Q: The target is ribosomal processing cysteine protease Prp from Dialister micraerophilus: MIIVKLSYGKESLFCDKFSVSGHADAYSDSLGYDIVCASVSAIVLTTALGLRDVLKINGQFDSDIGILKVDLNKKSTKESEIIIQTMLEGLREISRQYPGRIKLIESRG

The starting binder is a nanobody, numbered sequentially along its chain: EVQLVESGGGLVQTGDSLRLSCAASGSTLSDNMTAWFRQAPGKQRELVARVLTEGFKRYADFAKVRFTISRDTAKQTVYLQMSSLRPEDTAVYYCAVQLETTLYWGQGTQVTVSS

Computed backbone of the complex, before any changes:
Amino acid sequence: MIIVKLSYGKESLFCDKFSVSGHADAYSDSLGYDIVCASVSAIVLTTALGLRDVLKINGQFDSDIGILKVDLNKKSTKESEIIIQTMLEGLREISRQYPGRIKLIESRG
Amino acid sequence: EVQLVESGGGLVQTGDSLRLSCAASGSTLSDNMTAWFRQAPGKQRELVARVLTEGFKRYADFAKVRFTISRDTAKQTVYLQMSSLRPEDTAVYYCAVQLETTLYWGQGTQVTVSS
């Protein structure tokens, strides 16, 4: 299962941090690969590039095997929230087509 | 100057409906993210619903089926339509608006749902 965690501060409606980890376990013998993991990776990478390289938010962007972490360091904006919500729309569409493969968790802290 | 005034709360029975209103000063609601929060006694304030853009809304899990957020920018008012109310919905309900880096709050309206 892919776990997507989003964190909001008490004093903002904008997402401050998110992480994506895990595996979809949706390998298809007929397809020869895990289409859910591939689709999620493309969406999440594009989102991180938009935040770091297009918006130029000076935050922490850490990737390792099987995990991506983004911390906007309380520098989120309306534009960063639009990008993050766009990511979530894509992930929700994948989750609708492949039930039980992605879990979205939001917290307010 | 930003001012948010909630209204429409009250004492209701389980299963009833209520519509909360939040009047905003000036043109505060134009392109700004707006939200409803609630705080029950002894609990932390929690998000109920938000409007990111005019056509994009998000709800907490407990609210997805029973509550609808909307707004009227011409009237500078944001609404929360609540249906099928339950005792656990008893809380002070606050509207909030995000202007750039600052989050502004109303003073709240009490909703009490009796069993």

A: All structures and binding effects here are computed predictions, not measurements.

Q: The first trial makes Asp31Lys in the nanobody's CDR1 and Leu52Met in its CDR2. Asp31 has a backbone hydrogen bond to target Lys78, and Leu52 rests against target Glu81 and Gln85. Say whether the pair raises binding.

A: It doesn't; predicted binding falls sharply. The nanobody cannot be placed reliably, so no contacts show which edit is responsible.

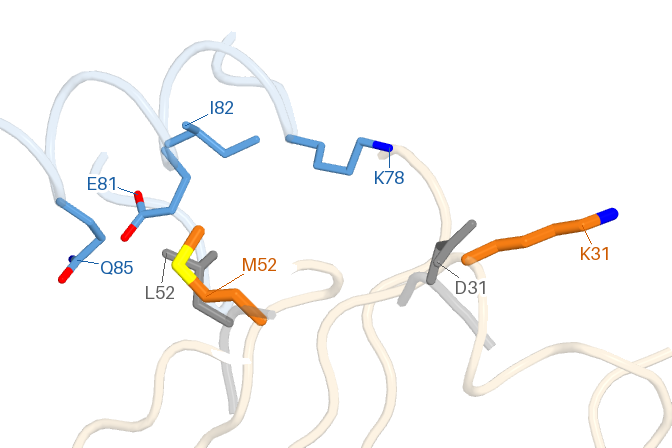
Asp31Lys and Leu52Met near target Lys78, Glu81 and Gln85, with old side chains gray, new ones orange and target residues blue. Each close-up shows one of several predicted models, with close polar atoms joined by dashes; only those that persist from model to model count as bonds in the text.

Q: In CDR2, Arg58 forms a salt bridge with target Glu89 but lies against the like-charged target Arg92. Does Arg58Glu strengthen binding?

A: No, modelled binding gets much weaker, with no dependable bound arrangement. Reversing the charge may turn attraction to Glu89 into repulsion.

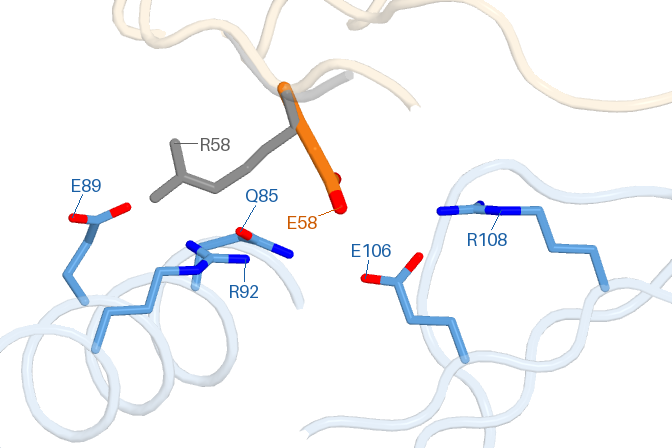
Arg58Glu with target Gln85, Glu89 and Arg92.

Q: Also in CDR2, Glu54 has no consistent target contact, while Phe56 leans on target Gln85 and Glu89. Predict the consequence of Glu54Pro with Phe56Tyr.

A: Probably stronger engagement, and this design becomes the current lead. Tyr56 keeps the packing and hydrogen-bonds to both helix residues. Pro54 makes no lasting contact, and binder Met33 leaves target Glu81. A ring bearing a hydroxyl plausibly suits this polar helix, though proline could also help by stiffening the loop.

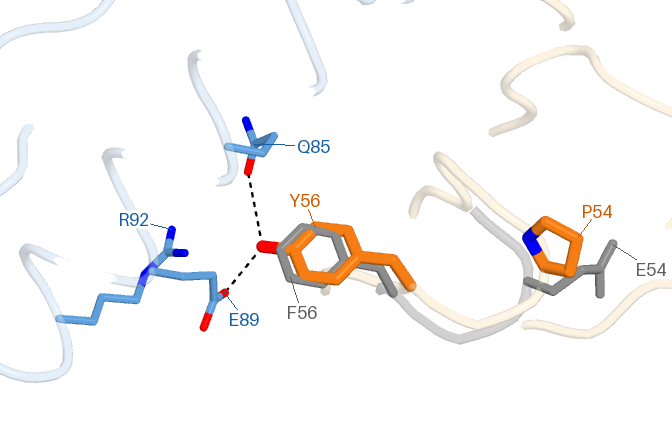
Glu54Pro and Phe56Tyr with target Gln85, Glu89 and Arg92.

Q: In the current lead, Asp31 keeps its backbone bond to target Lys78, and Arg58 merely sits near target Arg92. Does Asp31Asn with Arg58Lys weaken binding?

A: Yes, it is predicted to. Lys58 makes a salt bridge with target Glu89, still close to Arg92, while Asn31 only grazes Lys78. Losing the bond and the negative charge beside that lysine may outweigh the new bridge.

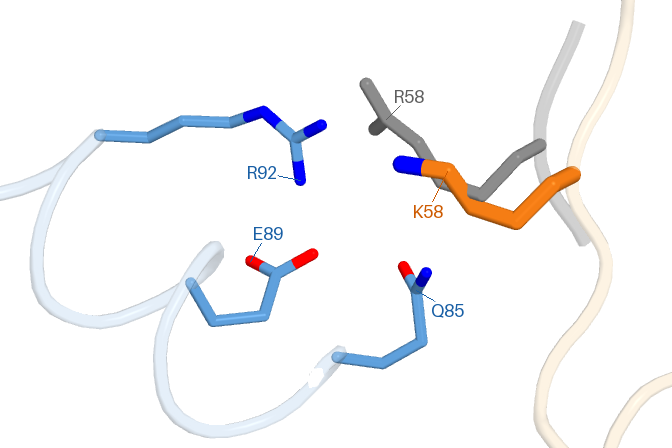
Arg58Lys with target Gln85, Glu89 and Arg92.

Q: Binder Tyr56 both packs against and hydrogen-bonds to target Gln85 and Glu89. Say whether Tyr56Ser raises binding.

A: It doesn't; it greatly lowers computed binding. Serine hardly reaches Gln85. Among other shifts, binder Arg50 moves its salt bridge from target Glu81 to Glu106, and binder Leu52 loses Gln85. A hydroxyl apparently does little without the ring's reach and surface.

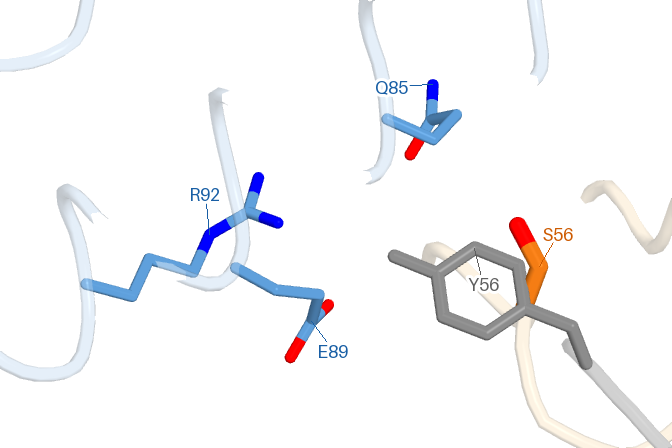
Tyr56Ser with target Gln85, Glu89 and Arg92.

Q: Tyr56Arg replaces the same ring on target Gln85 and Glu89. Does it strengthen binding?

A: No, binding is expected to be far weaker, and no trustworthy complex emerges. Arginine could in principle pair with Glu89, but charge seems a poor substitute for aromatic packing.

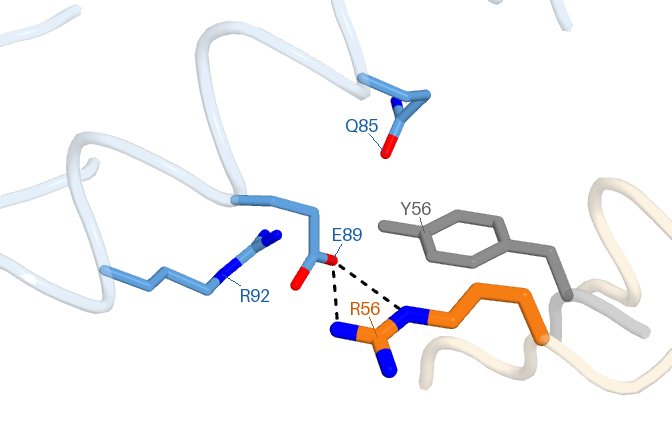
Tyr56Arg with target Gln85, Glu89 and Arg92.

Q: Ala35 in CDR1 sits against target Leu13, and Tyr56 still holds target Gln85 and Glu89. Predict the consequence of Ala35Pro with Tyr56Arg.

A: Probably much weaker engagement, with the binding geometry unresolved. Tyr56Arg does that alone, so proline's own effect is unknown.

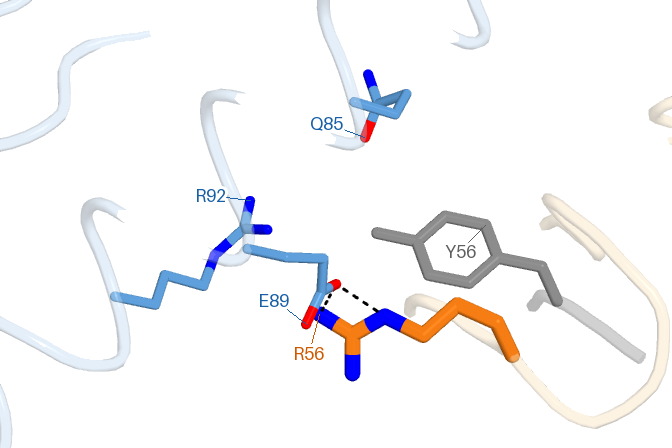
The Tyr56Arg edit of this pair, with target Gln85, Glu89 and Arg92.

Q: Binder Leu52 lies across Glu81, Ile82 and Gln85 of the target helix. Does Leu52Gln weaken binding?

A: Yes, severely, in the prediction. Gln52 only brushes target Lys78, Glu81 and Ile82, and binder Asp31 loses its bond to Lys78. New contacts elsewhere, including a salt bridge from binder Arg58 to target Glu106, do not compensate. The site probably prefers a nonpolar partner for Ile82 and the carbon stems of its neighbours.

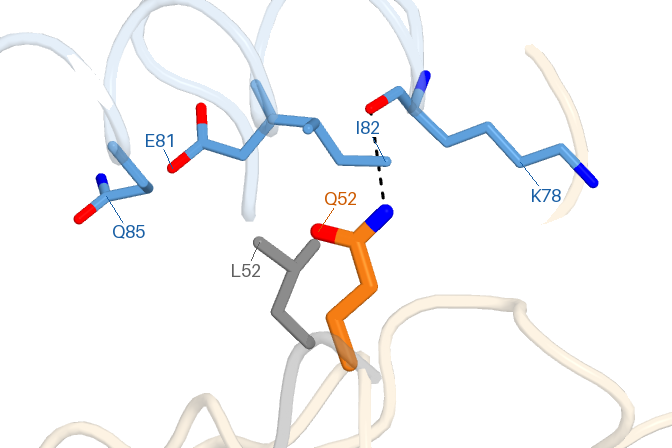
Leu52Gln with target Lys78, Glu81, Ile82 and Gln85.

Q: Gln98 in CDR3 hydrogen-bonds to the backbone of target Leu13 and nestles against Leu13 and Phe14. Say whether Gln98Tyr raises binding.

A: It doesn't; modelled binding drops steeply. Tyr98 keeps only Phe14, and binder Leu103 loses target Glu11, although binder Arg45 gains a salt bridge to it. Glutamine's amide likely meets the target loop's backbone in a way the bulky ring cannot.

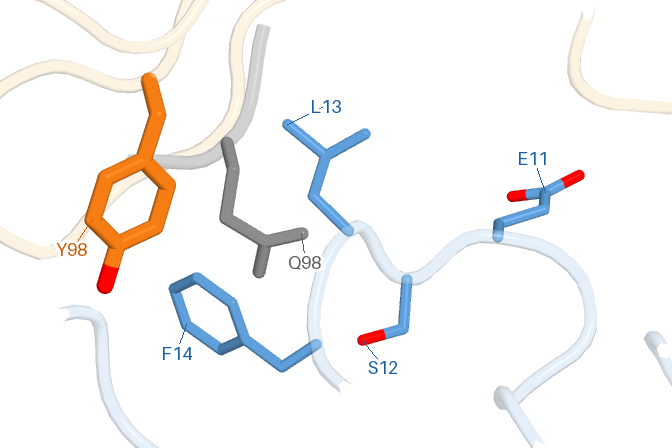
Gln98Tyr with target Glu11, Ser12, Leu13 and Phe14.

Q: Thr34 in CDR1 skims target Leu13, and Leu103 in CDR3 covers target Glu11, Ser12 and Leu13. Does Thr34Pro with Leu103Phe strengthen binding?

A: No, predicted binding stays about the same, and neither edit is kept. Phe103 covers the same residues, while Pro34 has no stable contact. Gains, such as binder Thr53 meeting target Ile82, may offset the loss of binder Asp31's bond to target Lys78 and binder Met33's contact with Leu13.

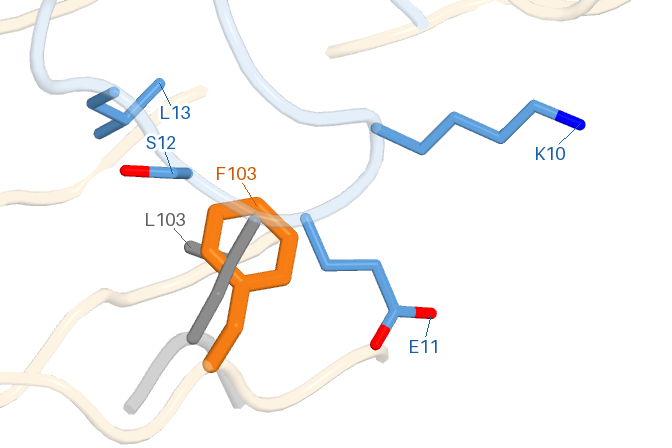
Leu103Phe with target Lys10, Glu11, Ser12 and Leu13.

Q: Predict the consequence of Leu103Tyr alone, at that same contact with target Glu11, Ser12 and Leu13.

A: Probably weaker engagement. Tyrosine touches the same loop residues, and binder Arg58 now presses against target Arg92. These contacts don't clearly explain the decline.

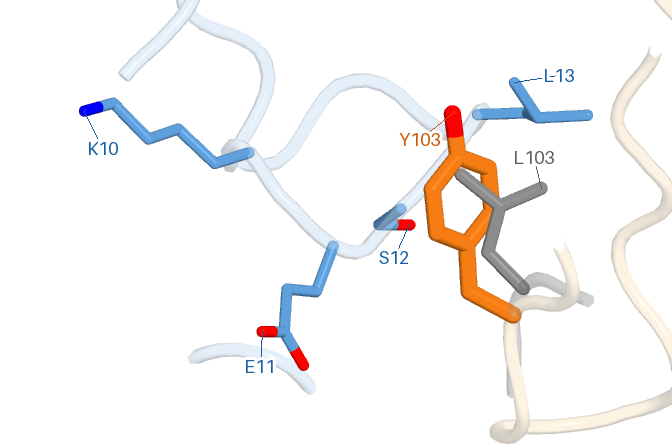
Leu103Tyr with target Lys10, Glu11, Ser12 and Leu13.

Q: Binder Ala35 abuts target Leu13, and Glu100 in CDR3 scarcely meets target Phe14. Does Ala35Leu with Glu100Leu weaken binding?

A: Yes, the computed loss is large, and no credible placement results. Leucine may be too big for alanine's space, but the edits' effects cannot be separated.

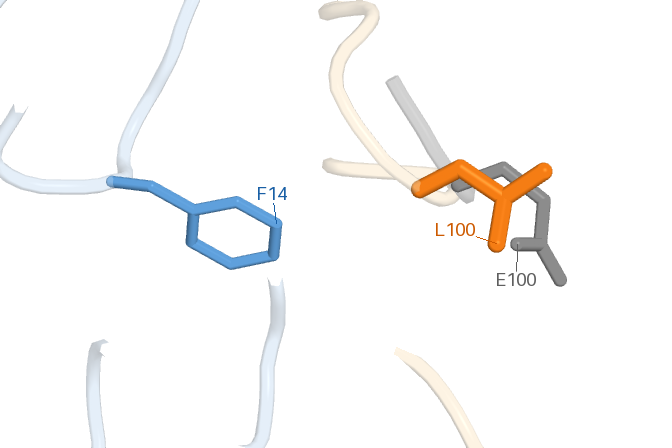
Glu100Leu near target Phe14, with the variant laid onto the earlier design's pose.

Q: Binder Leu52 contacts target Glu81, Ile82 and Gln85, while Tyr56 bonds to target Gln85 and Glu89. Say whether Leu52Phe with Tyr56Thr raises binding.

A: It doesn't; it lowers predicted binding. Phe52 retains only Ile82, and Thr56 has just a glancing contact with Gln85. A ring at 52 seemingly cannot make up for removing the one at 56.

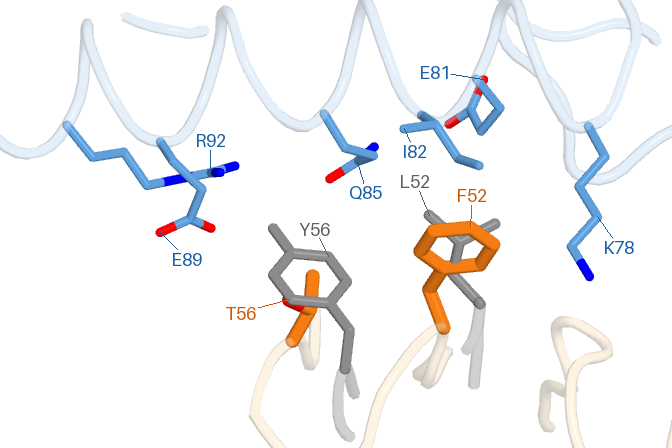
Leu52Phe and Tyr56Thr with target Glu81, Ile82, Gln85 and Glu89.

Q: In the current lead, Arg58 sits near the positive charge of target Arg92. Does Arg58Glu strengthen binding in this setting?

A: No, modelled binding gets weaker. Glu58 just skims target Gln85, although binder Leu47 and Thr53 gain contacts with target Arg108 and Ile82, respectively. No bridge to Arg92 forms, perhaps because nearby target Glu89 disfavors another acid.

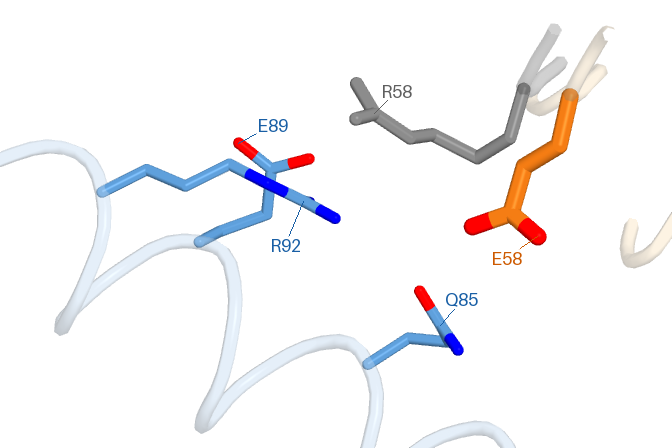
Arg58Glu with target Gln85, Glu89 and Arg92.

Q: With binder Ala35 against target Leu13 and binder Arg58 near target Arg92, predict the consequence of Ala35Ile with Arg58Lys.

A: Probably far weaker engagement, with no well-defined complex. Crowding at 35 would fit the other replacements there, but each comes with a second edit, and Arg58Lys also appears in an earlier unfavorable pair.

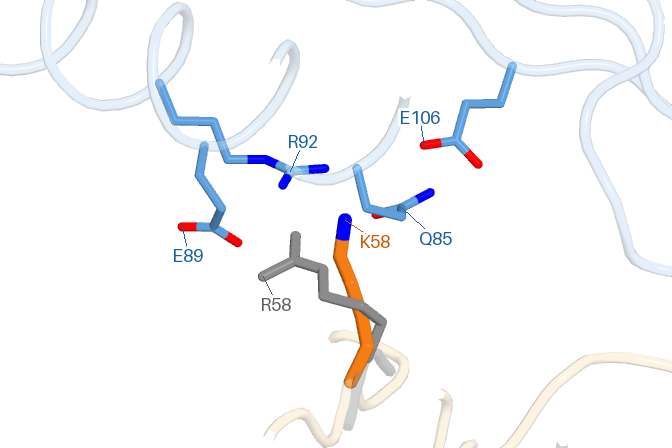
Arg58Lys with target Gln85, Glu89, Arg92 and Glu106.

Q: Binder Tyr56 bonds to target Gln85 and Glu89, and Leu103 lies along target Glu11, Ser12 and Leu13. Does Tyr56Phe with Leu103Phe weaken binding?

A: Yes, it is expected to. Both positions keep their packing, but the hydrogen bonds from 56 vanish. Since Leu103Phe is tolerated alongside Thr34Pro, the missing hydroxyl is the likelier cause, though it is not isolated.

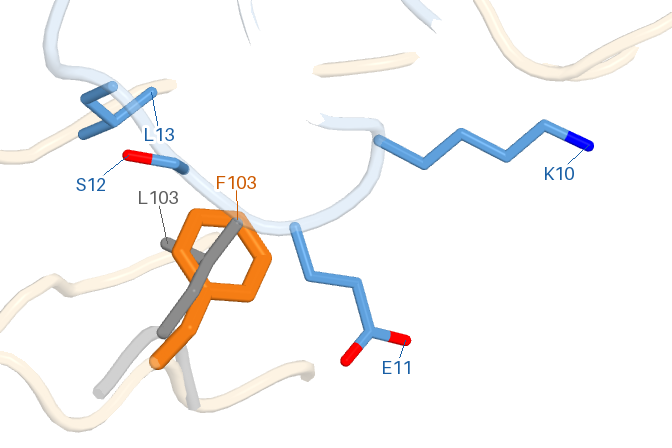
Leu103Phe with target Lys10, Glu11, Ser12 and Leu13.

Q: Binder Leu52 still rests on target Glu81, Ile82 and Gln85. Say whether Leu52Ile raises binding.

A: It does in the prediction, and the edit joins the current lead. Ile52 itself keeps only Gln85, but binder Met33, Thr53 and Arg58 settle against target Glu81, Ile82 and Arg92, respectively. Tyr56 gives up its hydrogen bond to Gln85. Branching nearer the backbone may reseat the loop while keeping the site nonpolar, though similar gains appear in unfavorable variants, so contacts explain this only partly.

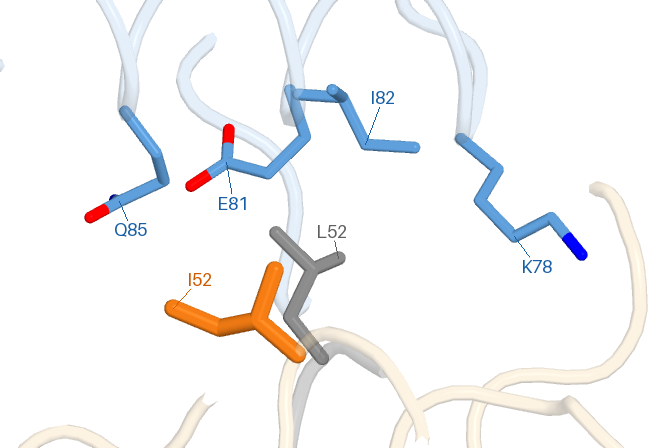
Leu52Ile with target Lys78, Glu81, Ile82 and Gln85.

Q: Binder Tyr56 now lies on target Gln85 and Glu89, hydrogen-bonding to the latter. Does Tyr56Arg strengthen binding here?

A: No, computed binding gets weaker. Arg56 forms a salt bridge with Glu89 but lacks the ring's packing. Binder Arg50 loses its hydrogen bond to target Tyr8, and binder Met33 and Thr53 leave target Leu13 and Ile82. Again, shape seems to matter more than charge here.

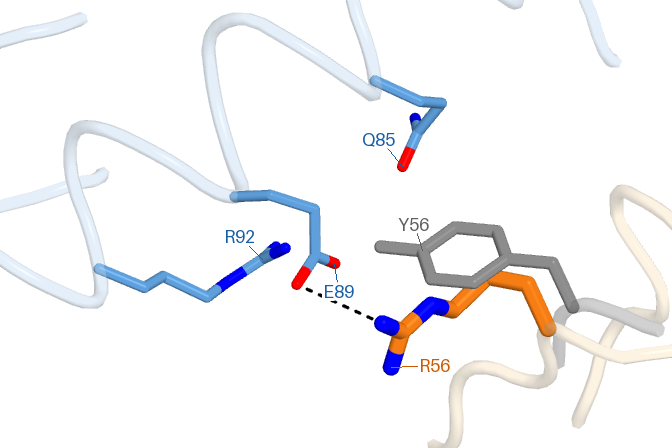
Tyr56Arg with target Gln85, Glu89 and Arg92.

Q: Which design is best overall?

A: The one carrying Leu52Ile, Glu54Pro and Phe56Tyr. It is predicted to bind far better than the start, with moderate confidence in its interface.

Its sequence is: EVQLVESGGGLVQTGDSLRLSCAASGSTLSDNMTAWFRQAPGKQRELVARVITPGYKRYADFAKVRFTISRDTAKQTVYLQMSSLRPEDTAVYYCAVQLETTLYWGQGTQVTVSS

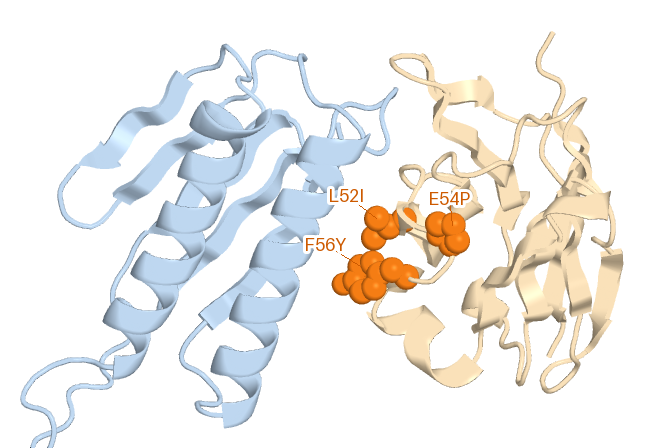
The whole final complex, with the target pale blue, the binder pale orange and the side chains changed by Leu52Ile, Glu54Pro and Phe56Tyr as orange spheres.

Q: What does this target want from a binder?

A: The predictions favor holding both a helix and a loop of the target. On the helix, they favor an aromatic ring at binder position 56, preferably tyrosine, lying on target Gln85 and Glu89 and hydrogen-bonding to Glu89. Position 52 suits a branched nonpolar side chain, with isoleucine ahead of leucine. Complementary charges surround these: binder Asp31 with target Lys78, binder Arg50 with target Glu81, and binder Arg58 with target Glu89.

On the loop, target Leu13 is enclosed by binder Met33, Ala35, Phe37 and Leu103, while binder Arg50 and Gln98 hydrogen-bond to its backbone. That patch appears to want nonpolar packing together with well-placed polar groups.

The predictions argue against small or positively charged replacements at binder position 56, glutamine at 52, glutamate at 58, and tyrosine at 98 or 103. They also favor keeping aspartate at 31 and the small alanine at 35, though that evidence comes only from paired edits.